Client: How does a helical minibinder fit a site where greasy side chains sit among acids, arginines and exposed loop backbone? The target is an AraC effector-binding domain-containing protein from a Chloroflexota bacterium, possibly just one domain of it.

Target sequence: MVKGLKGHLMENFEVKIVTLEALKAASFYGFGETPEMDAHNAAKAWLEKHSLIKPNGYRNFGFNNPNPSAGSPNYGYEVWIVPSKGLPEDHGAKEIEFPGGLYAVAYCPSLDVIGQTWQKLVAWRDSSKYERAPHQWLEELYAPWEFSTDRFDLYLPIK

Starting binder: MDDLLRRLFLLMSYISAIAAEFDRDDDDDPEDRAIYDEMRADLYATFEDVDDFEELREKFQRLYERYSKRRERRRERR

A model of the two together, with the target as the first chain:
């Protein structure tokens, strides 16, 4: 089986259909000029406190809240940490519950292609049997415990 | 040390924001698509040219502002 030929025959692009289960997460939020760094730094401190920084110890989802906008130097970014063994008792963080949902998912190997990857995902959905859905778009870091990767799984909401 | 990571996150946020804006637009207008493609290309080019985080942030703000005004003018003509 040739494992490296994802989408090469059609679009050099592979889409996976994923049902993300309902989840509880610790939520960390940044707002300002460097909100992603602020949110990730808060999450890292919390992960260290609870000894969760290890291979496969947690999942890390992120999204802008709010998006960058014209005329404002400030915007937001939210990070959800989902520990593999569930949230620790008395974890001390803001807790969120996300009902999950159906997603079209694509791997993004670097920031150089994140925009192209989103565009291909949207085009793929628009030519498929699936429709737009209102639930949250997500960026999931690949191997988040490494803290140095720019690789992502991009989650496009579908129904 | 943090400048590279800050620059990468800034790029990610702006790129994801314009992708989200394009997806919310129910009008599959070729001119809107071209504006988004040009903005994306300019963001990547600026990221490649600028190593300083504060300079990059200021240039990204100017790019976003310029393209937002182009989109507003186009939509007013419709």
């Amino acid at each position: 089986m040739v494992k490296g030929l994802k989408g090469h025959l059609m679009e050099n692009f592979e889409v996976k259909i994923v049902t993300l289960e309902a989840l509880k997460a610790a939520s960390f939020y940044g707002f300002g000029e460097t909100p992603e760094m602020d949110a990730h730094n808060a999450a890292k401190a919390w992960l260290e406190k609870h000894s969760l920084i290890k291979p496969n110890g947690y999942r890390n989802f992120g999204f802008n809240n709010p998006n960058p906008s014209a005329g404002s130097p400030n915007y937001g970014y939210e990070v959800w940490i989902v520990p593999s063994k569930g949230l620790p008792e008395d974890h001390g963080a803001k807790e969120i519950e996300f009902p999950g949902g159906l997603y079209a998912v694509a791997y993004c190997p670097s920031l150089d292609v994140i925009g192209q990857t989103w565009q291909k995902l949207v085009a793929w959905r628009d030519s498929s049997k699936y429709e737009r859905a209102p639930h949250q778009w997500l960026e999931e870091l690949y191997a988040p415990w490494e803290f140095s990767t720019d690789r992502f799984d991009l989650y496009l909401p579908i129904k | 040390m943090d400048d590279l990571l800050r620059r990468l996150f800034l790029l990610m946020s702006y790129i994801s924001a314009i992708a989200a804006e394009f997806d919310r637009d129910d009008d599959d207008d070729p001119e809107d698509r071209a504006i988004y493609d040009e903005m994306r290309a300019d963001l990547y080019a600026t990221f490649e040219d600028v190593d300083d985080f504060e300079e990059l942030r200021e240039k990204f703000q100017r790019l976003y502002e310029r393209y937002s005004k182009r989109r507003e003018r186009r939509r007013e003509r419709r």

Consultant: It has to pack against the nonpolar groups while giving buried polar groups a partner. All structures and binding effects discussed here are computed, and none is measured.

Client: In binder helix 1, Ala17 rests against target Asn67 and Pro68. What does A17V do?

Consultant: It is strongly disfavored by the calculation, and no reliable pose emerges. Valine branches close to the backbone, which may crowd this target loop and suits a helix less well.

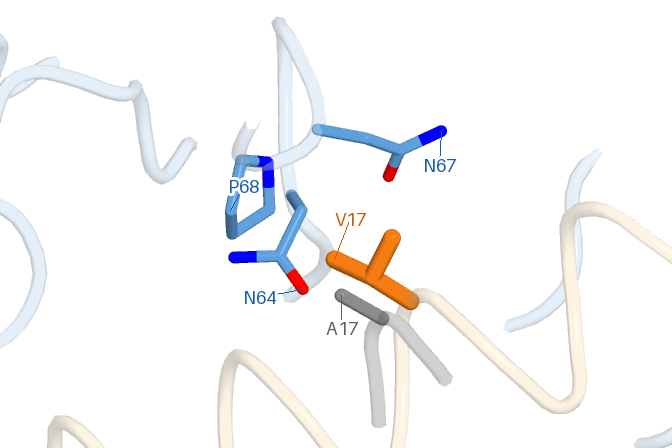
A17V near target Asn64, Asn67 and Pro68, with the old side chain gray, the new one orange and target residues blue. Dashes in these pictures mark polar contacts in a single prediction; the text goes by what most predictions agree on, which may be fewer bonds.

Client: And A17Y, against the same loop?

Consultant: The predicted effect is negative. Tyrosine still touches target Asn67 and Pro68, so its ring can perhaps turn aside, but alanine seems the better fit. The starting design remains the current lead.

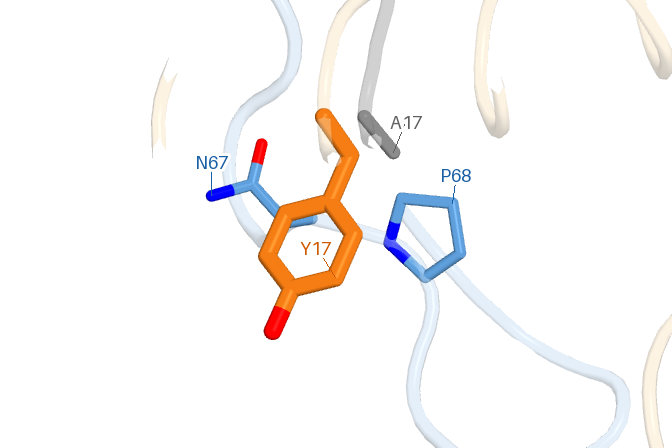
A17Y beside target Asn67 and Pro68.

Client: What about R6A/F9L/D26W? Binder Arg6 touches target Thr34, Phe9 lies against target Glu36, Met37 and His40, and loop residue Asp26 pairs with target Arg132.

Consultant: The calculation strongly disfavors this variant and cannot place it with confidence. Losing aromatic packing or the salt bridge could matter, but the swaps cannot be judged separately.

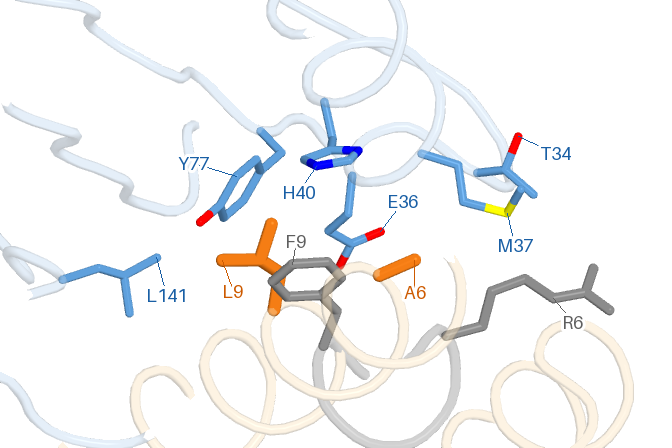
F9L and R6A near target Thr34, Glu36, Met37 and His40.

Client: Binder Ala20, in helix 1, hardly reaches target Asn67 and Trp137. How does A20Q fare?

Consultant: It is favored by the calculation and becomes the current lead. Glutamine hydrogen-bonds to target Asn67 and lies against Trp137, probably because it is long enough to span the gap and ends in a polar amide.

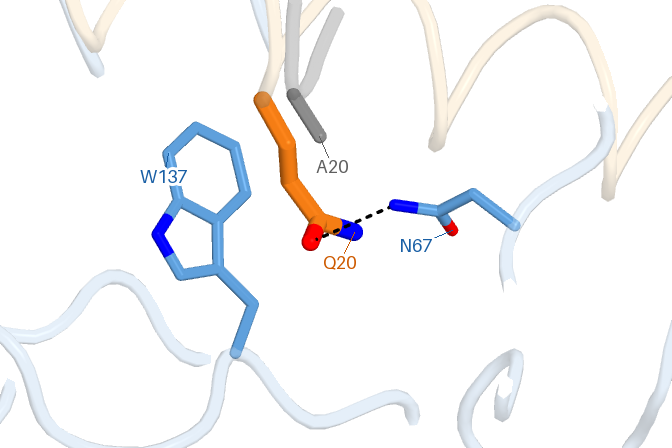
A20Q with target Asn67 and Trp137.

Client: Early in that helix, binder Leu5 contacts target Met37 and Thr149. What happens with L5Q?

Consultant: The predicted effect is neutral, so leucine stays. Glutamine keeps the contact with target Met37 and hydrogen-bonds to the backbone of target Phe147, perhaps just repaying the cost of removing its amide from water.

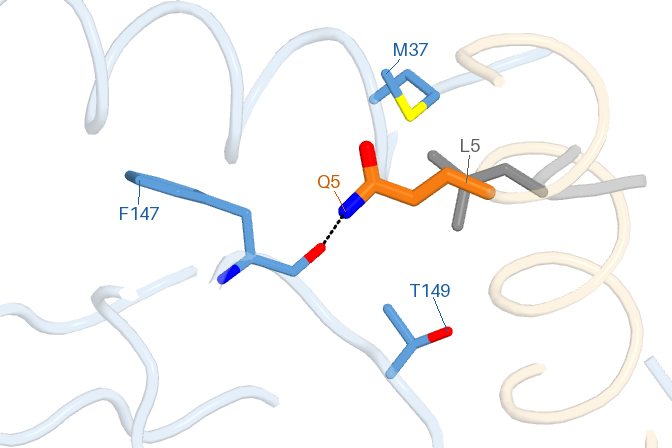
L5Q with target Met37, Phe147 and Thr149.

Client: Near the helix's other end, binder Asp23 forms salt bridges with target Arg125 and Arg132. What about D23N?

Consultant: The calculation disfavors it. Asparagine hydrogen-bonds to target Arg125 and touches Val122 and Trp137, but both salt bridges disappear. Since the shape hardly changes, the missing negative charge is the likely cause.

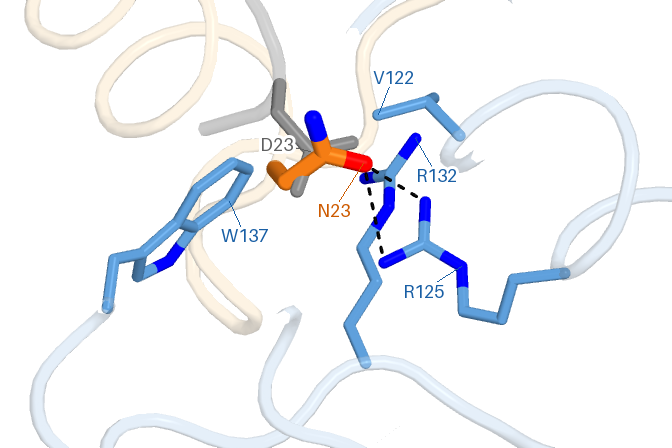
D23N among target Val122, Arg125, Arg132 and Trp137.

Client: Binder Met12, midway along helix 1, nestles among target Tyr77, Leu111, Ile114, Glu139 and Phe152. How does M12F compare?

Consultant: Its predicted effect is negative. Phenylalanine has the same neighbors, so the contacts do not explain the result. A flexible methionine may simply fit the pocket better than a rigid ring.

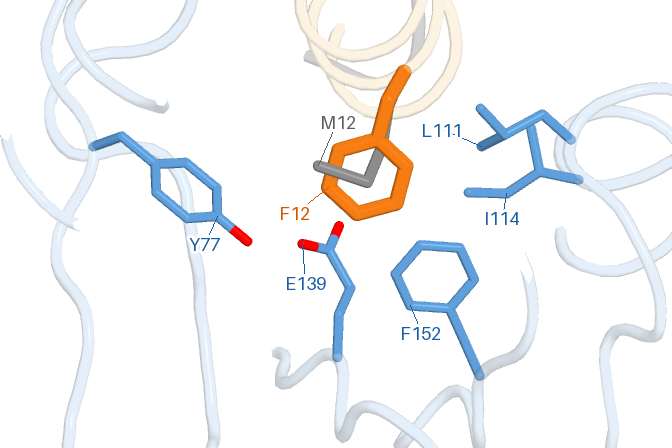
M12F among target Tyr77, Leu111, Ile114, Glu139 and Phe152.

Client: In helix 3, binder Arg57 makes a salt bridge with target Glu33 and hydrogen bonds to target Asn74 and the Pro73 backbone. What does R57L do?

Consultant: It is strongly disfavored by the calculation, with no dependable pose. Leucine's side chain offers neither charge nor hydrogen bonds, presumably a poor match for this polar patch.

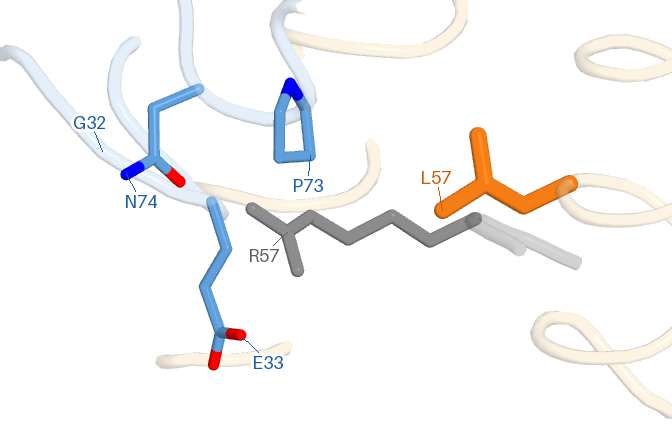
R57L laid onto the earlier design's pose, near target Gly32, Glu33, Pro73 and Asn74.

Client: And R57G, at that same patch?

Consultant: The predicted effect is negative, though less severe. Glycine makes no lasting contact with the target. Losing arginine's interactions seems costly, and glycine may also loosen the helix.

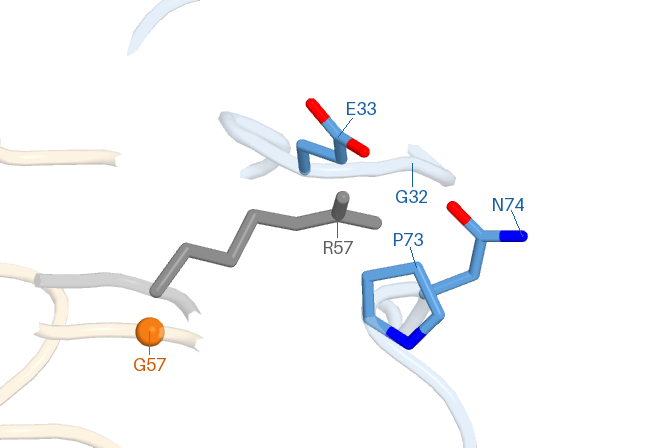
R57G near target Gly32, Glu33, Pro73 and Asn74.

Client: What about a ring there, with R57F?

Consultant: The predicted effect is strongly negative, and the pose becomes uncertain. Taken with leucine, this suggests that hydrophobic bulk suits the patch even less than an empty space. Binder Arg57 stays.

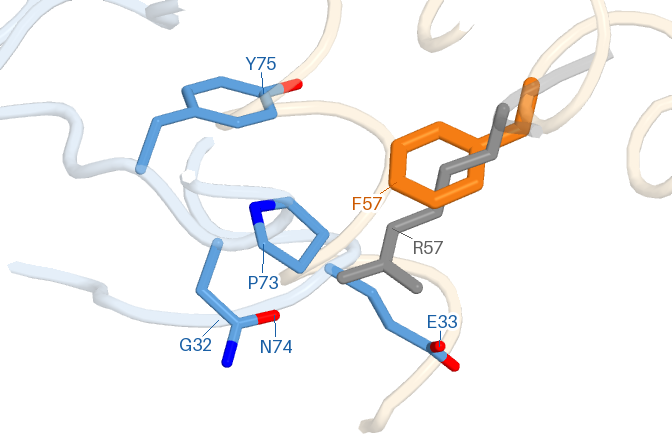
R57F laid onto the earlier design's pose, near target Glu33, Pro73, Asn74 and Tyr75.

Client: Back in helix 1, binder Leu8 leans on target Leu111. How does L8R fare?

Consultant: The calculation favors it, so it joins A20Q in the current lead. Arginine still touches target Leu111 and adds a salt bridge to target Asp150. Its hydrocarbon stem probably stands in for leucine while its tip reaches the acid.

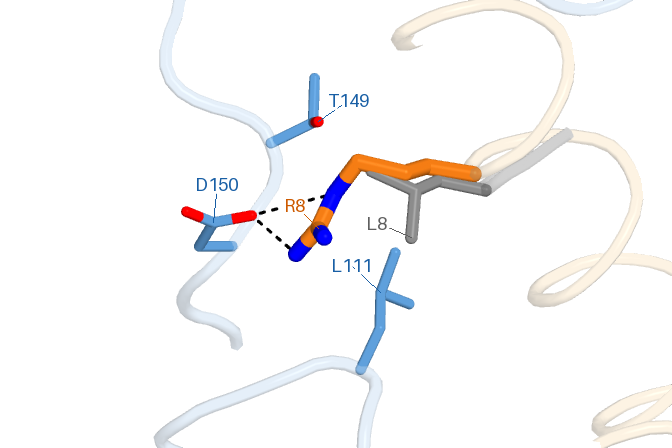
L8R with target Leu111, Thr149 and Asp150.

Client: What about F22R/D27P/R40E? Binder Phe22 in helix 1 and Asp27 in the following loop have no consistent target contact. Binder Arg40, in helix 2, touches target Gly115 and hydrogen-bonds to Gln119.

Consultant: The predicted effect is positive, and all three swaps enter the current lead. Binder Arg22 now hydrogen-bonds to target Gln119, Glu40 still touches target Gly115, and Pro27 stays off the interface. Binder Asp26 also regains its salt bridge with target Arg132. Proline might steady that loop, but no swap can be credited alone.

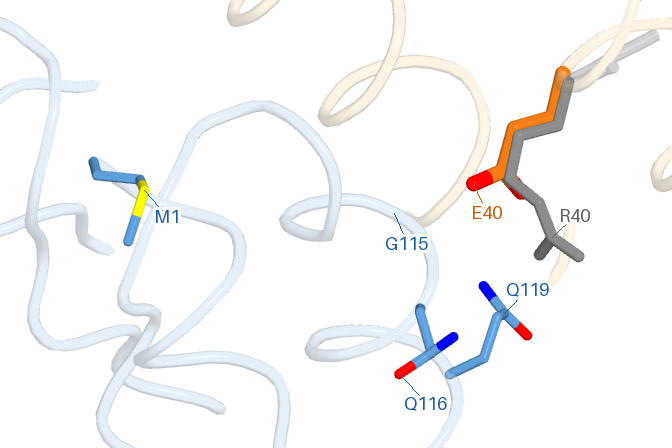
R40E near target Gly115, Gln116 and Gln119.

Client: And D2V/R6K/S16T? Binder Asp2 has no regular target partner, Arg6 now touches target Met37, and Ser16 in helix 1 hydrogen-bonds to target Trp118 and Glu139.

Consultant: The calculation is indifferent, and the current lead stands. Binder Val2 finds no partner either, Lys6 touches target Thr34, and Thr16 keeps serine's hydrogen bonds while packing against target Trp118. Retaining the hydroxyl probably preserves that position's role.

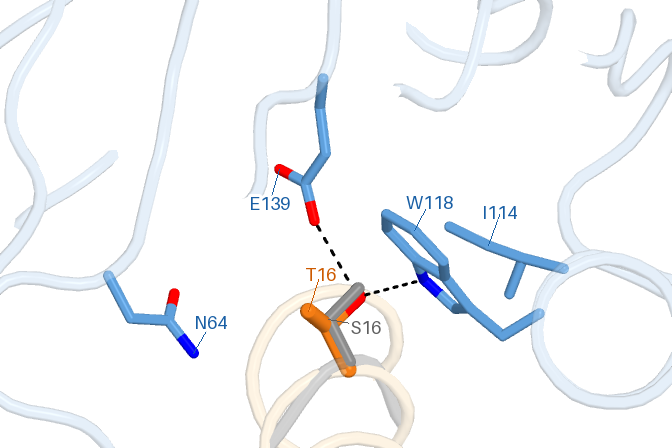
S16T with target Asn64, Ile114, Trp118 and Glu139.

Client: Binder Phe53, in helix 3, rests on target Thr34. What does F53H do?

Consultant: The prediction is essentially unchanged, so phenylalanine stays. Histidine only grazes target Glu33 and Thr34, suggesting that close packing here contributes little.

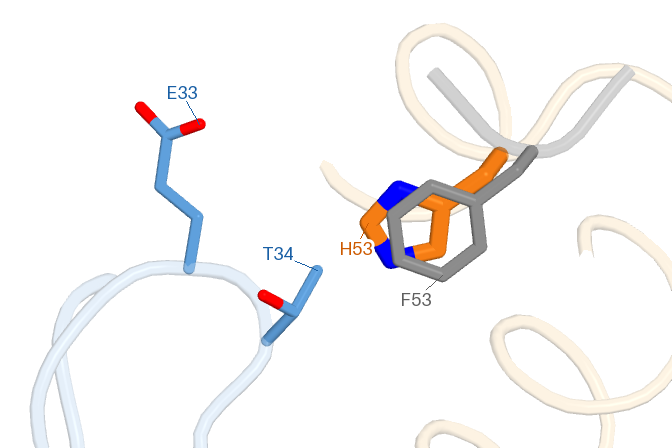
F53H beside target Glu33 and Thr34.

Client: How about L10M/S13R/R57N? In helix 1, binder Leu10 and Ser13 touch target Tyr75, and the serine hydrogen-bonds to target Glu36 and Asn64. Binder Arg57 pairs with target Glu33.

Consultant: This variant is strongly disfavored by the calculation. Binder Arg13 gains a salt bridge to target Glu36 and a hydrogen bond to Tyr75, but Met10 and Asn57 scarcely reach the target. Losing Arg57 is a plausible cause given the single swaps there, though crowding at position 13 could contribute.

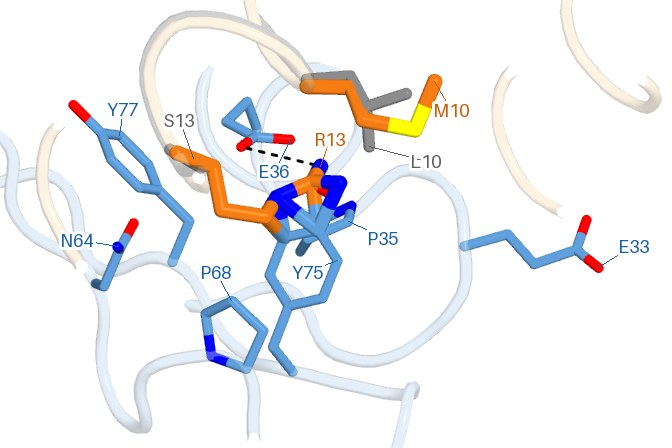
S13R and L10M near target Pro35, Glu36, Asn64, Pro68 and Tyr75.

Client: With binder Arg6 against target Met37, what does R6K do alone?

Consultant: Its predicted effect is neutral, and it is not kept. Lysine contacts target Thr34 instead, so either long, positive side chain seems acceptable.

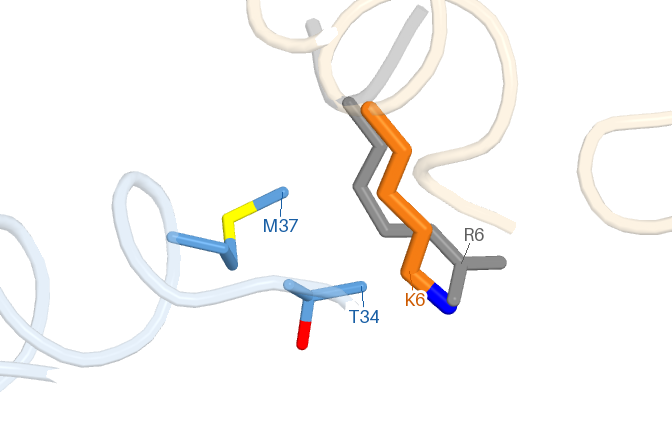
R6K with target Thr34 and Met37.

Client: Which design comes out best overall?

Consultant: The one carrying L8R/A20Q/F22R/D27P/R40E. The calculation strongly favors it over the start and predicts its interface with confidence.

Final binder: MDDLLRRRFLLMSYISAIAQERDRDDPDDPEDRAIYDEMEADLYATFEDVDDFEELREKFQRLYERYSKRRERRRERR

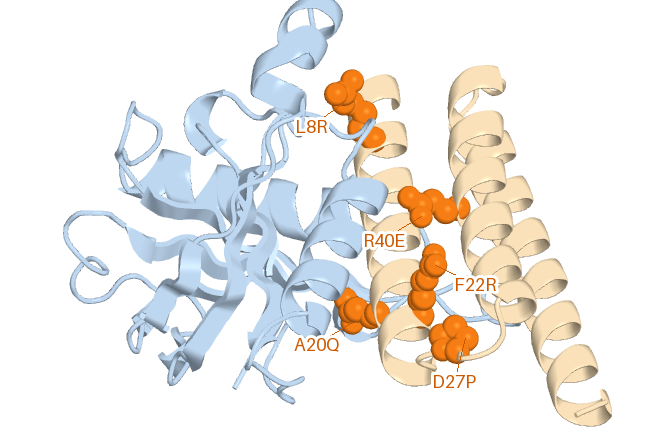
The whole final complex, with the target pale blue, the binder pale orange and side chains that differ from the start as orange spheres.

Client: So what does this target want from a binder?

Consultant: The predictions favor an interface carried mainly by binder helix 1, with flexible Met12 in the pocket, small Ala17 against the loop, and acidic Asp23 facing the target's arginines. They also favor long polar side chains that both pack and bond: Arg8 reaching target Asp150, and Gln20 reaching target Asn67. Binder Arg22, Pro27 and Glu40 are favored as a set. Binder Phe9 and the hydroxyls at 13 and 16 look useful in the model, though no variant isolates them.

On helix 3, the predictions favor Arg57 opposite target Glu33, while binder positions 5, 6 and 53 allow some variation. They argue against valine or tyrosine at 17, phenylalanine at 12, neutralizing 23, and replacing the arginine at 57, especially with a hydrophobic side chain.